The target is the antitoxin SocA-like Panacea domain-containing protein from Brevibacterium.

Target sequence: MSGAAASVGLTGEFERGTMVQTNAHDVANYILKKTGRIQAIKLQKLCYLAQGWSLAWLRGPLFNDEIRAWRYGPVVYSLYQEHRGLHYLEEWTHGNPDDSHLSADQKKIIDAVIQQNAHKGGLDLVCETHSHEIWKTKFEEAEPSRRGYEVLTVEDIRKEFDRLDDELMKATS

The binder is a 67-residue miniprotein, starting from this sequence: MSEEIRKKLEELMETLFGGDKRFKKGNYRLEVNEDGKVKVYTTDPDMSDEDLDELKQLLQEAYDKLQ

A model of the two together, with the target as the first chain:
Amino acid sequence: MSGAAASVGLTGEFERGTMVQTNAHDVANYILKKTGRIQAIKLQKLCYLAQGWSLAWLRGPLFNDEIRAWRYGPVVYSLYQEHRGLHYLEEWTHGNPDDSHLSADQKKIIDAVIQQNAHKGGLDLVCETHSHEIWKTKFEEAEPSRRGYEVLTVEDIRKEFDRLDDELMKATS
Amino acid sequence: MSEEIRKKLEELMETLFGGDKRFKKGNYRLEVNEDGKVKVYTTDPDMSDEDLDELKQLLQEAYDKLQ
Repeated sequence: MSGAAASVGLTGEFERGTMVQTNAHDVANYILKKTGRIQAIKLQKLCYLAQGWSLAWLRGPLFNDEIRAWRYGPVVYSLYQEHRGLHYLEEWTHGNPDDSHLSADQKKIIDAVIQQNAHKGGLDLVCETHSHEIWKTKFEEAEPSRRGYEVLTVEDIRKEFDRLDDELMKATS
Repeated sequence: MSEEIRKKLEELMETLFGGDKRFKKGNYRLEVNEDGKVKVYTTDPDMSDEDLDELKQLLQEAYDKLQ
């Protein structure tokens, strides 16, 4: 934290940040290598959960790809565009072939999300995300013409997962 | 598919629409073919092909667990 050069918005300024910037495709690739074959909807929920816990515990987004509030929970739109029509996924060819674009801390977050959630069914994960207030606001309470188009912003997701983290801390204290 | 299993899948579908006041049960029909594949037919104009694909995945998972 004391590294002024590491506060390093300076290095991100030359948009070389885009060269080191993690995206949802890299996260999806990492997850599938760890889980093996899973349902597409399950990959989606794991990516959403990883983004949320990154915001709560690392104080930064794991990716900037847009997340939309769909009928069956949050969906990372860029990932859906590549897997539409597929019900199961074994690999993700749209990410980097290795995990060099993920930091050690980012991998720890994703690993924890997999450990806590990958054994759950897709239905269980959908039901869990339906309980999230940001999804209710952006889907259940949305105007009919806006359904599926409302975005879960980084700030929306951070607030939700900060609340969940606070609840978790109280249950364990 | 037995009527008991059909009823459980229909109840699950209603749960998956939870909170969505616009859901009308009569707009949906569930079938399971001889291969155990769940089929969903709908007249609901608010269900996109994407929504239907995800619903089928969830109902198929539930059907498989009931076997």

The site on the target spans helices and loops. It includes a nonpolar patch (Ile41, Tyr72, Leu123, Val126), further rings (Trp70, Tyr80, His83, His87) and the positively charged Arg71 and Arg84. The binder meets it mainly through helix 2, with help from helix 1 and loops.

All structures and binding outcomes here come from computation, not measurement. Each design is made from, and compared with, the best so far, called the reference.

## Design 1: L16W+F17M

In binder helix 1, Leu16 rests against target Tyr72 and Leu123, and Phe17 against target Arg71. Changing both is predicted to weaken binding greatly, so the starting design remains the reference. The variant cannot be placed reliably on the target. Tryptophan may be too bulky here, but its effect cannot be separated from methionine's.

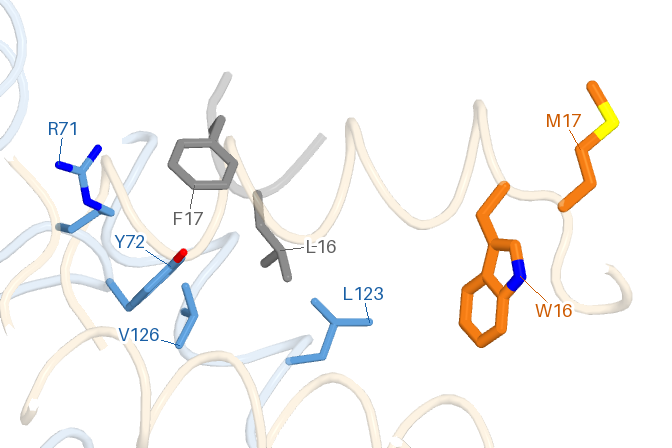
L16W+F17M overlaid on the reference pose, with old side chains gray, new ones orange, and target Arg71, Tyr72, Leu123 and Val126 blue. These views use one predicted model apiece and draw its polar contacts as dashes; only those that persist from model to model count as bonds in the text.

## Design 2: E50T

Glu50, in binder helix 2, lies against target Trp70 and Tyr80 and forms a salt bridge with Arg84. Threonine is predicted to be damaging and is dropped. It still touches both rings, but the salt bridge disappears, as does binder Leu16's contact with target Leu123. Glutamate's reach and charge probably suit this spot better.

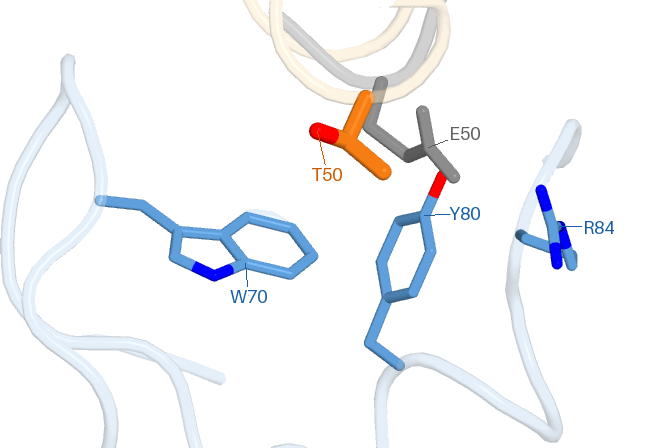
E50T beside target Trp70, Tyr80 and Arg84.

## Design 3: L12I

Binder Leu12, in helix 1, touches target Leu123. The change is predicted to be tolerated, without benefit, and the reference stands. Isoleucine makes the same contact, as might be expected of an equally sized nonpolar side chain.

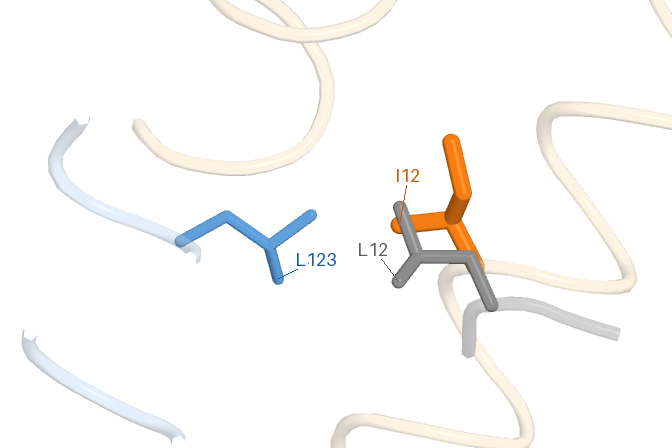
L12I beside target Leu123.

## Design 4: K56E

This change reverses the charge of binder Lys56, a helix 2 residue that only grazes target His87. It is predicted to strengthen binding, and the design becomes the reference. Glu56 also just grazes the histidine, but binder Lys37 and Gln60 now settle against that ring. The benefit may therefore be indirect, arising through nearby side chains.

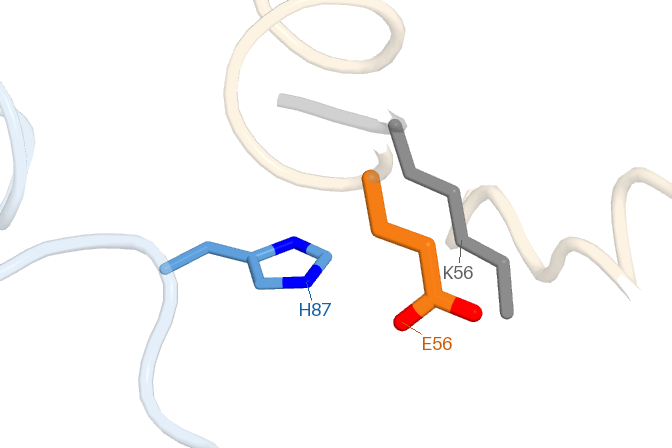
K56E beside target His87.

## Design 5: Q60N+D64Y+K65G

Late in binder helix 2, Gln60 touches and hydrogen-bonds to target His87, Asp64 hydrogen-bonds to target Tyr88, and Lys65 has no lasting partner. Predicted binding weakens sharply, and the changes are discarded. Asn60 still touches the histidine, but both hydrogen bonds vanish, along with contacts elsewhere to target Arg84, Gly121 and Val126. Lost bonds and glycine's tendency to loosen helices could both contribute.

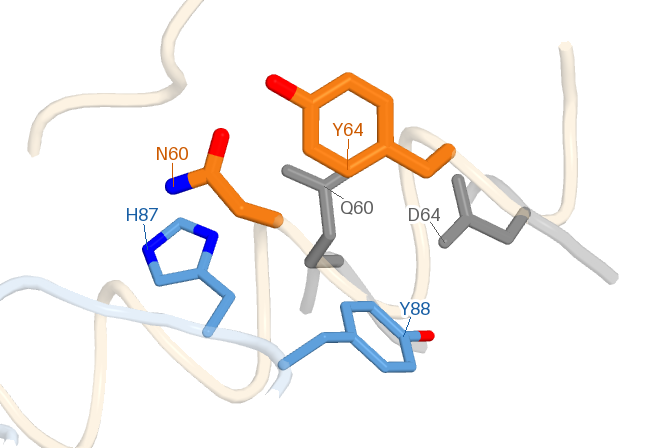
Q60N+D64Y beside target His87 and Tyr88.

## Design 6: L12R+D46V+D64E

Binder Leu12 now only brushes target Leu123, loop residue Asp46 hydrogen-bonds through its backbone to target Arg71, and Asp64 bonds to target Tyr88. The combination is predicted to leave binding about the same and is not carried forward. Arg12 finds no steady partner, and binder Glu61 leaves target Gln39. Both hydrogen bonds survive, plausibly because valine offers the same backbone and glutamate retains a carboxylate.

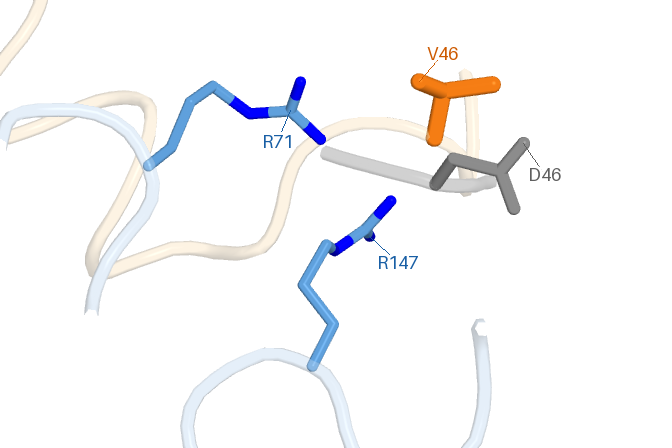
D46V with target Arg71 and Arg147.

## Design 7: L58V+D64I

Leu58, in binder helix 2, nestles among target Ile41, Tyr72, Gly122, Leu123 and Val126, while binder Asp64 bonds to target Tyr88. Replacing them is predicted to weaken binding, so the reference holds. Val58 reaches only Leu123, and Ile64 skims Tyr88 without bonding. Valine seems too short to fill the patch, though the missing bond may also matter.

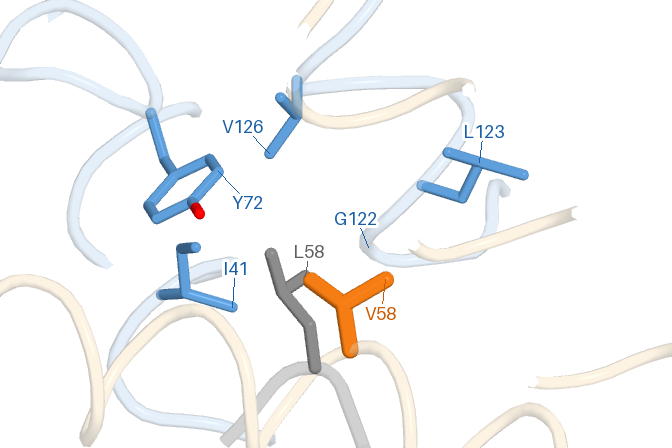
L58V among target Ile41, Tyr72, Gly122, Leu123 and Val126.

## Design 8: E50F

An aromatic ring replaces binder Glu50, the partner of target Trp70, Tyr80 and Arg84. This is predicted to be damaging and is not kept. Phe50 touches both target rings and Gly148 but cannot form the salt bridge, and binder Lys37, Asp46 and Asp53 lose contacts. The ring apparently does not repay what it disturbs.

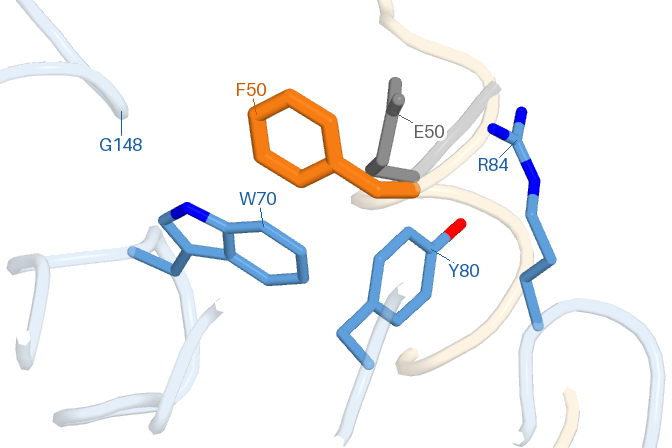
E50F with target Trp70, Tyr80, Arg84 and Gly148.

## Design 9: N27E+D51E+E54F

Binder Asn27 sits in a loop with no regular target contact. In helix 2, Asp51 lies against target Arg71 in a salt bridge, and Glu54 touches target Ile41, Trp70 and Tyr72. Together the changes are predicted to weaken binding, leaving the reference in place.

Glu27 remains unengaged, Glu51 keeps the bridge, and Phe54 adds target Val75, Tyr80 and His83 to the old partners. Binder Lys37 and Asp46 lose their contacts. These mixed effects do not reveal which change is costly.

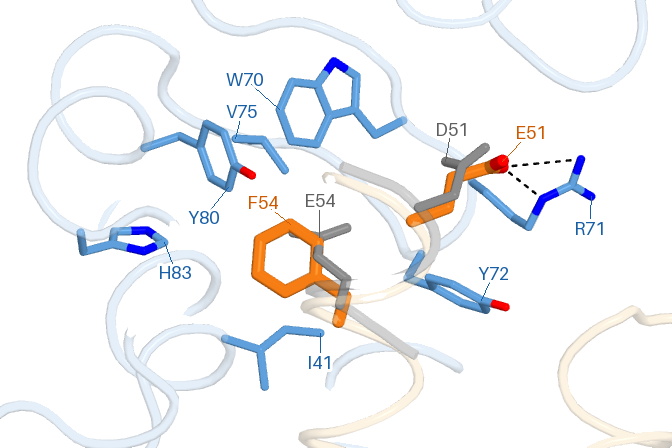
D51E+E54F with target Ile41, Trp70, Arg71, Tyr72, Val75, Tyr80 and His83.

## Design 10: L58T

Binder Leu58, which covers the target's nonpolar patch around Ile41 and Leu123, now changes alone. Threonine is predicted to be severely damaging and is rejected. No dependable binding arrangement emerges. Like valine, threonine is short and branches near the backbone, and it also brings a polar hydroxyl, so both results suggest a need for leucine's nonpolar reach.

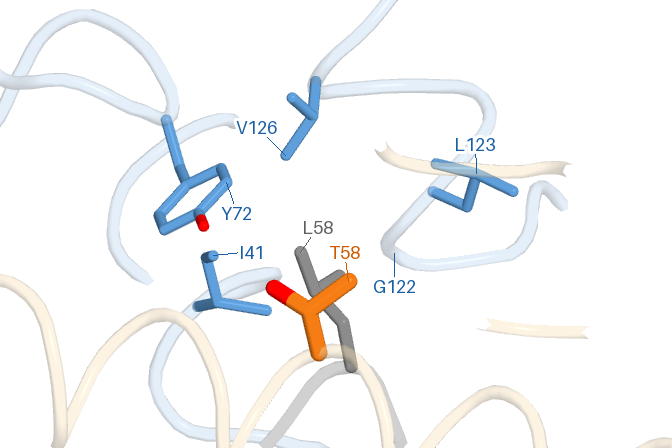
L58T overlaid on the reference pose, among target Ile41, Tyr72, Gly122, Leu123 and Val126.

## Design 11: E50Y+D53A

Binder Glu50 contacts target Trp70, Tyr80 and Arg84. One helical turn along, Asp53 leans on target Tyr80 and hydrogen-bonds to it and to the Gly85 backbone. A large weakening of binding is predicted, and neither change is retained.

Tyr50 keeps the ring contacts without the salt bridge, Ala53 disengages, and the binder shifts. Binder Asp20 gains a salt bridge to target Arg147, but other contacts go. Removing neighboring polar anchors together may unseat the helix.

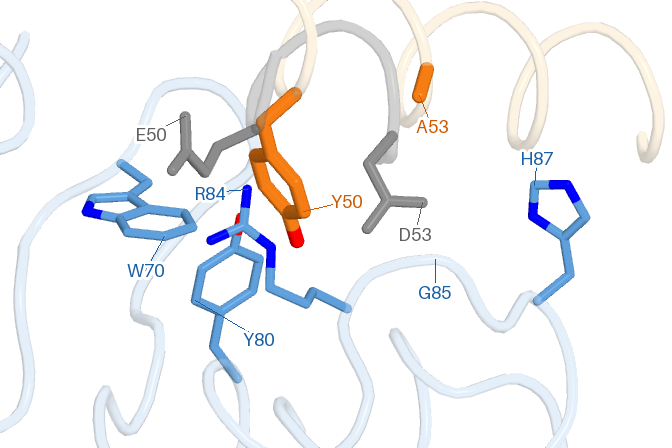
E50Y+D53A with target Trp70, Tyr80, Arg84, Gly85 and His87.

## Design 12: D51W+D53Y+Q57Y

Along binder helix 2, Asp51 pairs with target Arg71, and Asp53 with target Tyr80 and Gly85. Binder Gln57 touches target His87 and makes backbone-mediated hydrogen bonds with Gln39 and Ile41. The set is predicted to be highly damaging and is abandoned. The binder's position becomes uncertain. So many large rings may crowd the interface, but none can be singled out.

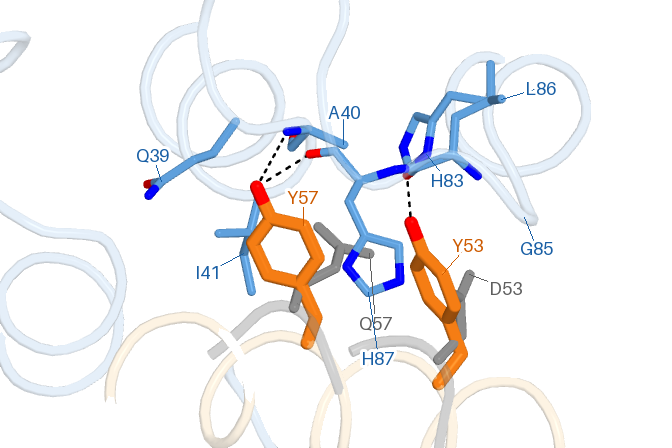
D53Y+Q57Y overlaid on the reference pose, near target Gln39, Ala40, Ile41, His83, Gly85, Leu86 and His87.

## Design 13: E50D+D51Q

Binder Glu50 and Asp51 form salt bridges with target Arg84 and Arg71, respectively. Shortening the first and neutralizing the second is predicted to weaken binding greatly, and the reference is unchanged. There is no trustworthy complex to inspect. Aspartate may lack the reach needed at position 50, though glutamine could share responsibility.

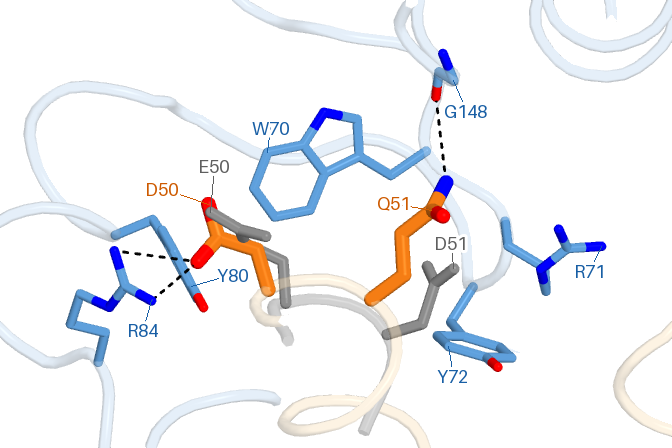
E50D+D51Q overlaid on the reference pose, near target Trp70, Arg71, Tyr72, Tyr80, Arg84 and Gly148.

## Design 14: D51E+L55W

Binder Asp51 pairs with target Arg71, and Leu55, a turn further along helix 2, rests on target Tyr72. Enlarging both is predicted to be very damaging, so both revert. No clear binding mode is found. Because Glu51 keeps its salt bridge in design 9, tryptophan's bulk is the likelier cause, although it is not tested alone.

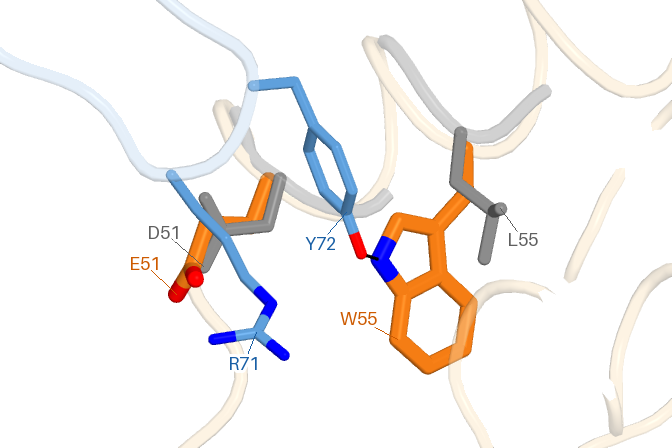
D51E+L55W overlaid on the reference pose, beside target Arg71 and Tyr72.

## Design 15: D46N+D51V

Both binder aspartates engage target Arg71, Asp46 through its backbone and Asp51 through a salt bridge. Removing their charges is predicted to be advantageous, and this design, which also carries K56E, becomes the reference.

Asn46 lets go, Val51 still lies against Arg71, and binder Leu16 gains packing and a backbone hydrogen bond with target Tyr72. Binder Met47 leaves Arg71, and Glu50 loses its salt bridge, which is evidently dispensable here. Valine may suit the arginine's hydrocarbon stem and let helix 1 settle closer, but either change could be responsible.

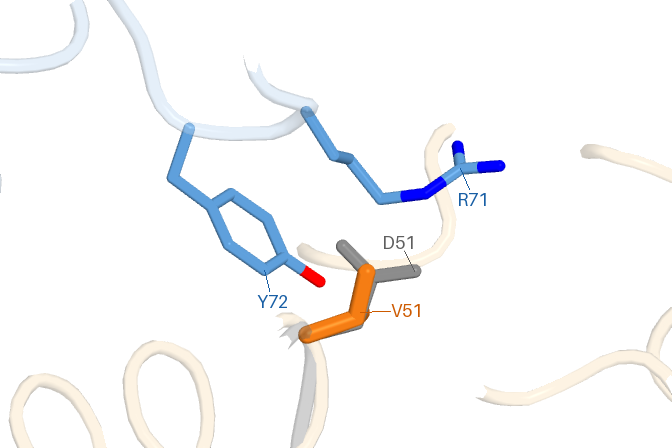
D51V beside target Arg71 and Tyr72.

## Design 16: F17L+D53F+E54F

Binder Phe17 now only skims target Arg71 and Tyr72. Binder Asp53 touches and hydrogen-bonds to target Tyr80, and Glu54 meets target Ile41, Trp70 and Tyr72. The changes are predicted to strengthen binding, and all are kept.

Phe53 spreads across target Ala40, Tyr80 and the stretch from His83 to His87, while Phe54 adds target Val75, Tyr80 and His83. Leu17 hardly reaches Tyr72. Binder Glu56 gains a hydrogen bond to target His87 as Lys37 and Gln60 release it, and binder Gln57 gains one to the target's Ala40 backbone. Burying more surface under rings probably helps. However, E54F also appears in design 9, where predicted binding weakens, so it cannot take the credit alone.

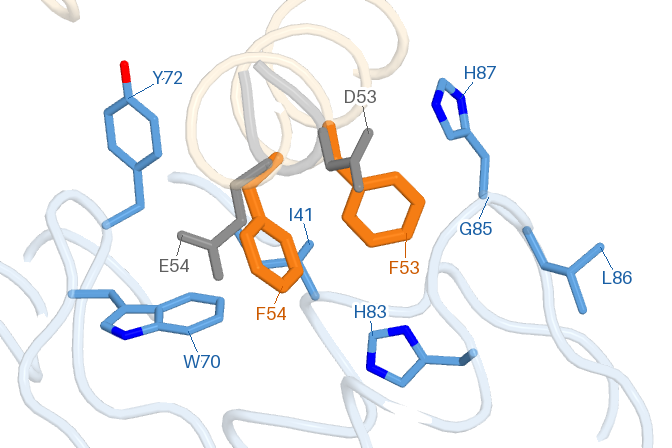
D53F+E54F with target Ile41, Trp70, Tyr72, His83, Gly85, Leu86 and His87.

## What the predictions favor

Design 16 is the best overall. It carries F17L+D46N+D51V+D53F+E54F+K56E, has a confidently modelled interface, and is predicted to bind far better than the starting design.

Final sequence: MSEEIRKKLEELMETLLGGDKRFKKGNYRLEVNEDGKVKVYTTDPNMSDEVLFFLEQLLQEAYDKLQ

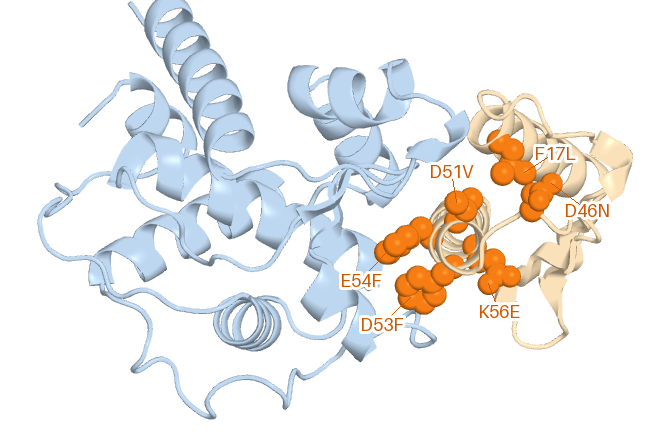
The final complex, with the target pale blue, the binder pale orange, and side chains that differ from the start as orange spheres.

For this target, the predictions favor a helix with a nonpolar center and polar edges. At the center, binder Leu58 fills the patch around target Leu123, with Leu55 and helix 1's Leu16 on target Tyr72. Phenylalanines at 53 and 54 cover the surface around target Tyr80, and a compact valine at 51 meets target Arg71, although these three are supported only in combination with other changes.

At the edges, the predictions favor glutamate at 50, against target Trp70 and Tyr80, and at 56, beside target His87. Binder Gln57 and Glu61 supply hydrogen bonds to the target's backbone, and binder Asp20 pairs with target Arg71.

They disfavor short or polar side chains at 58 and replacement of Glu50. Tryptophan at 16, 51 or 55 is also suspect, though each appears only alongside other changes.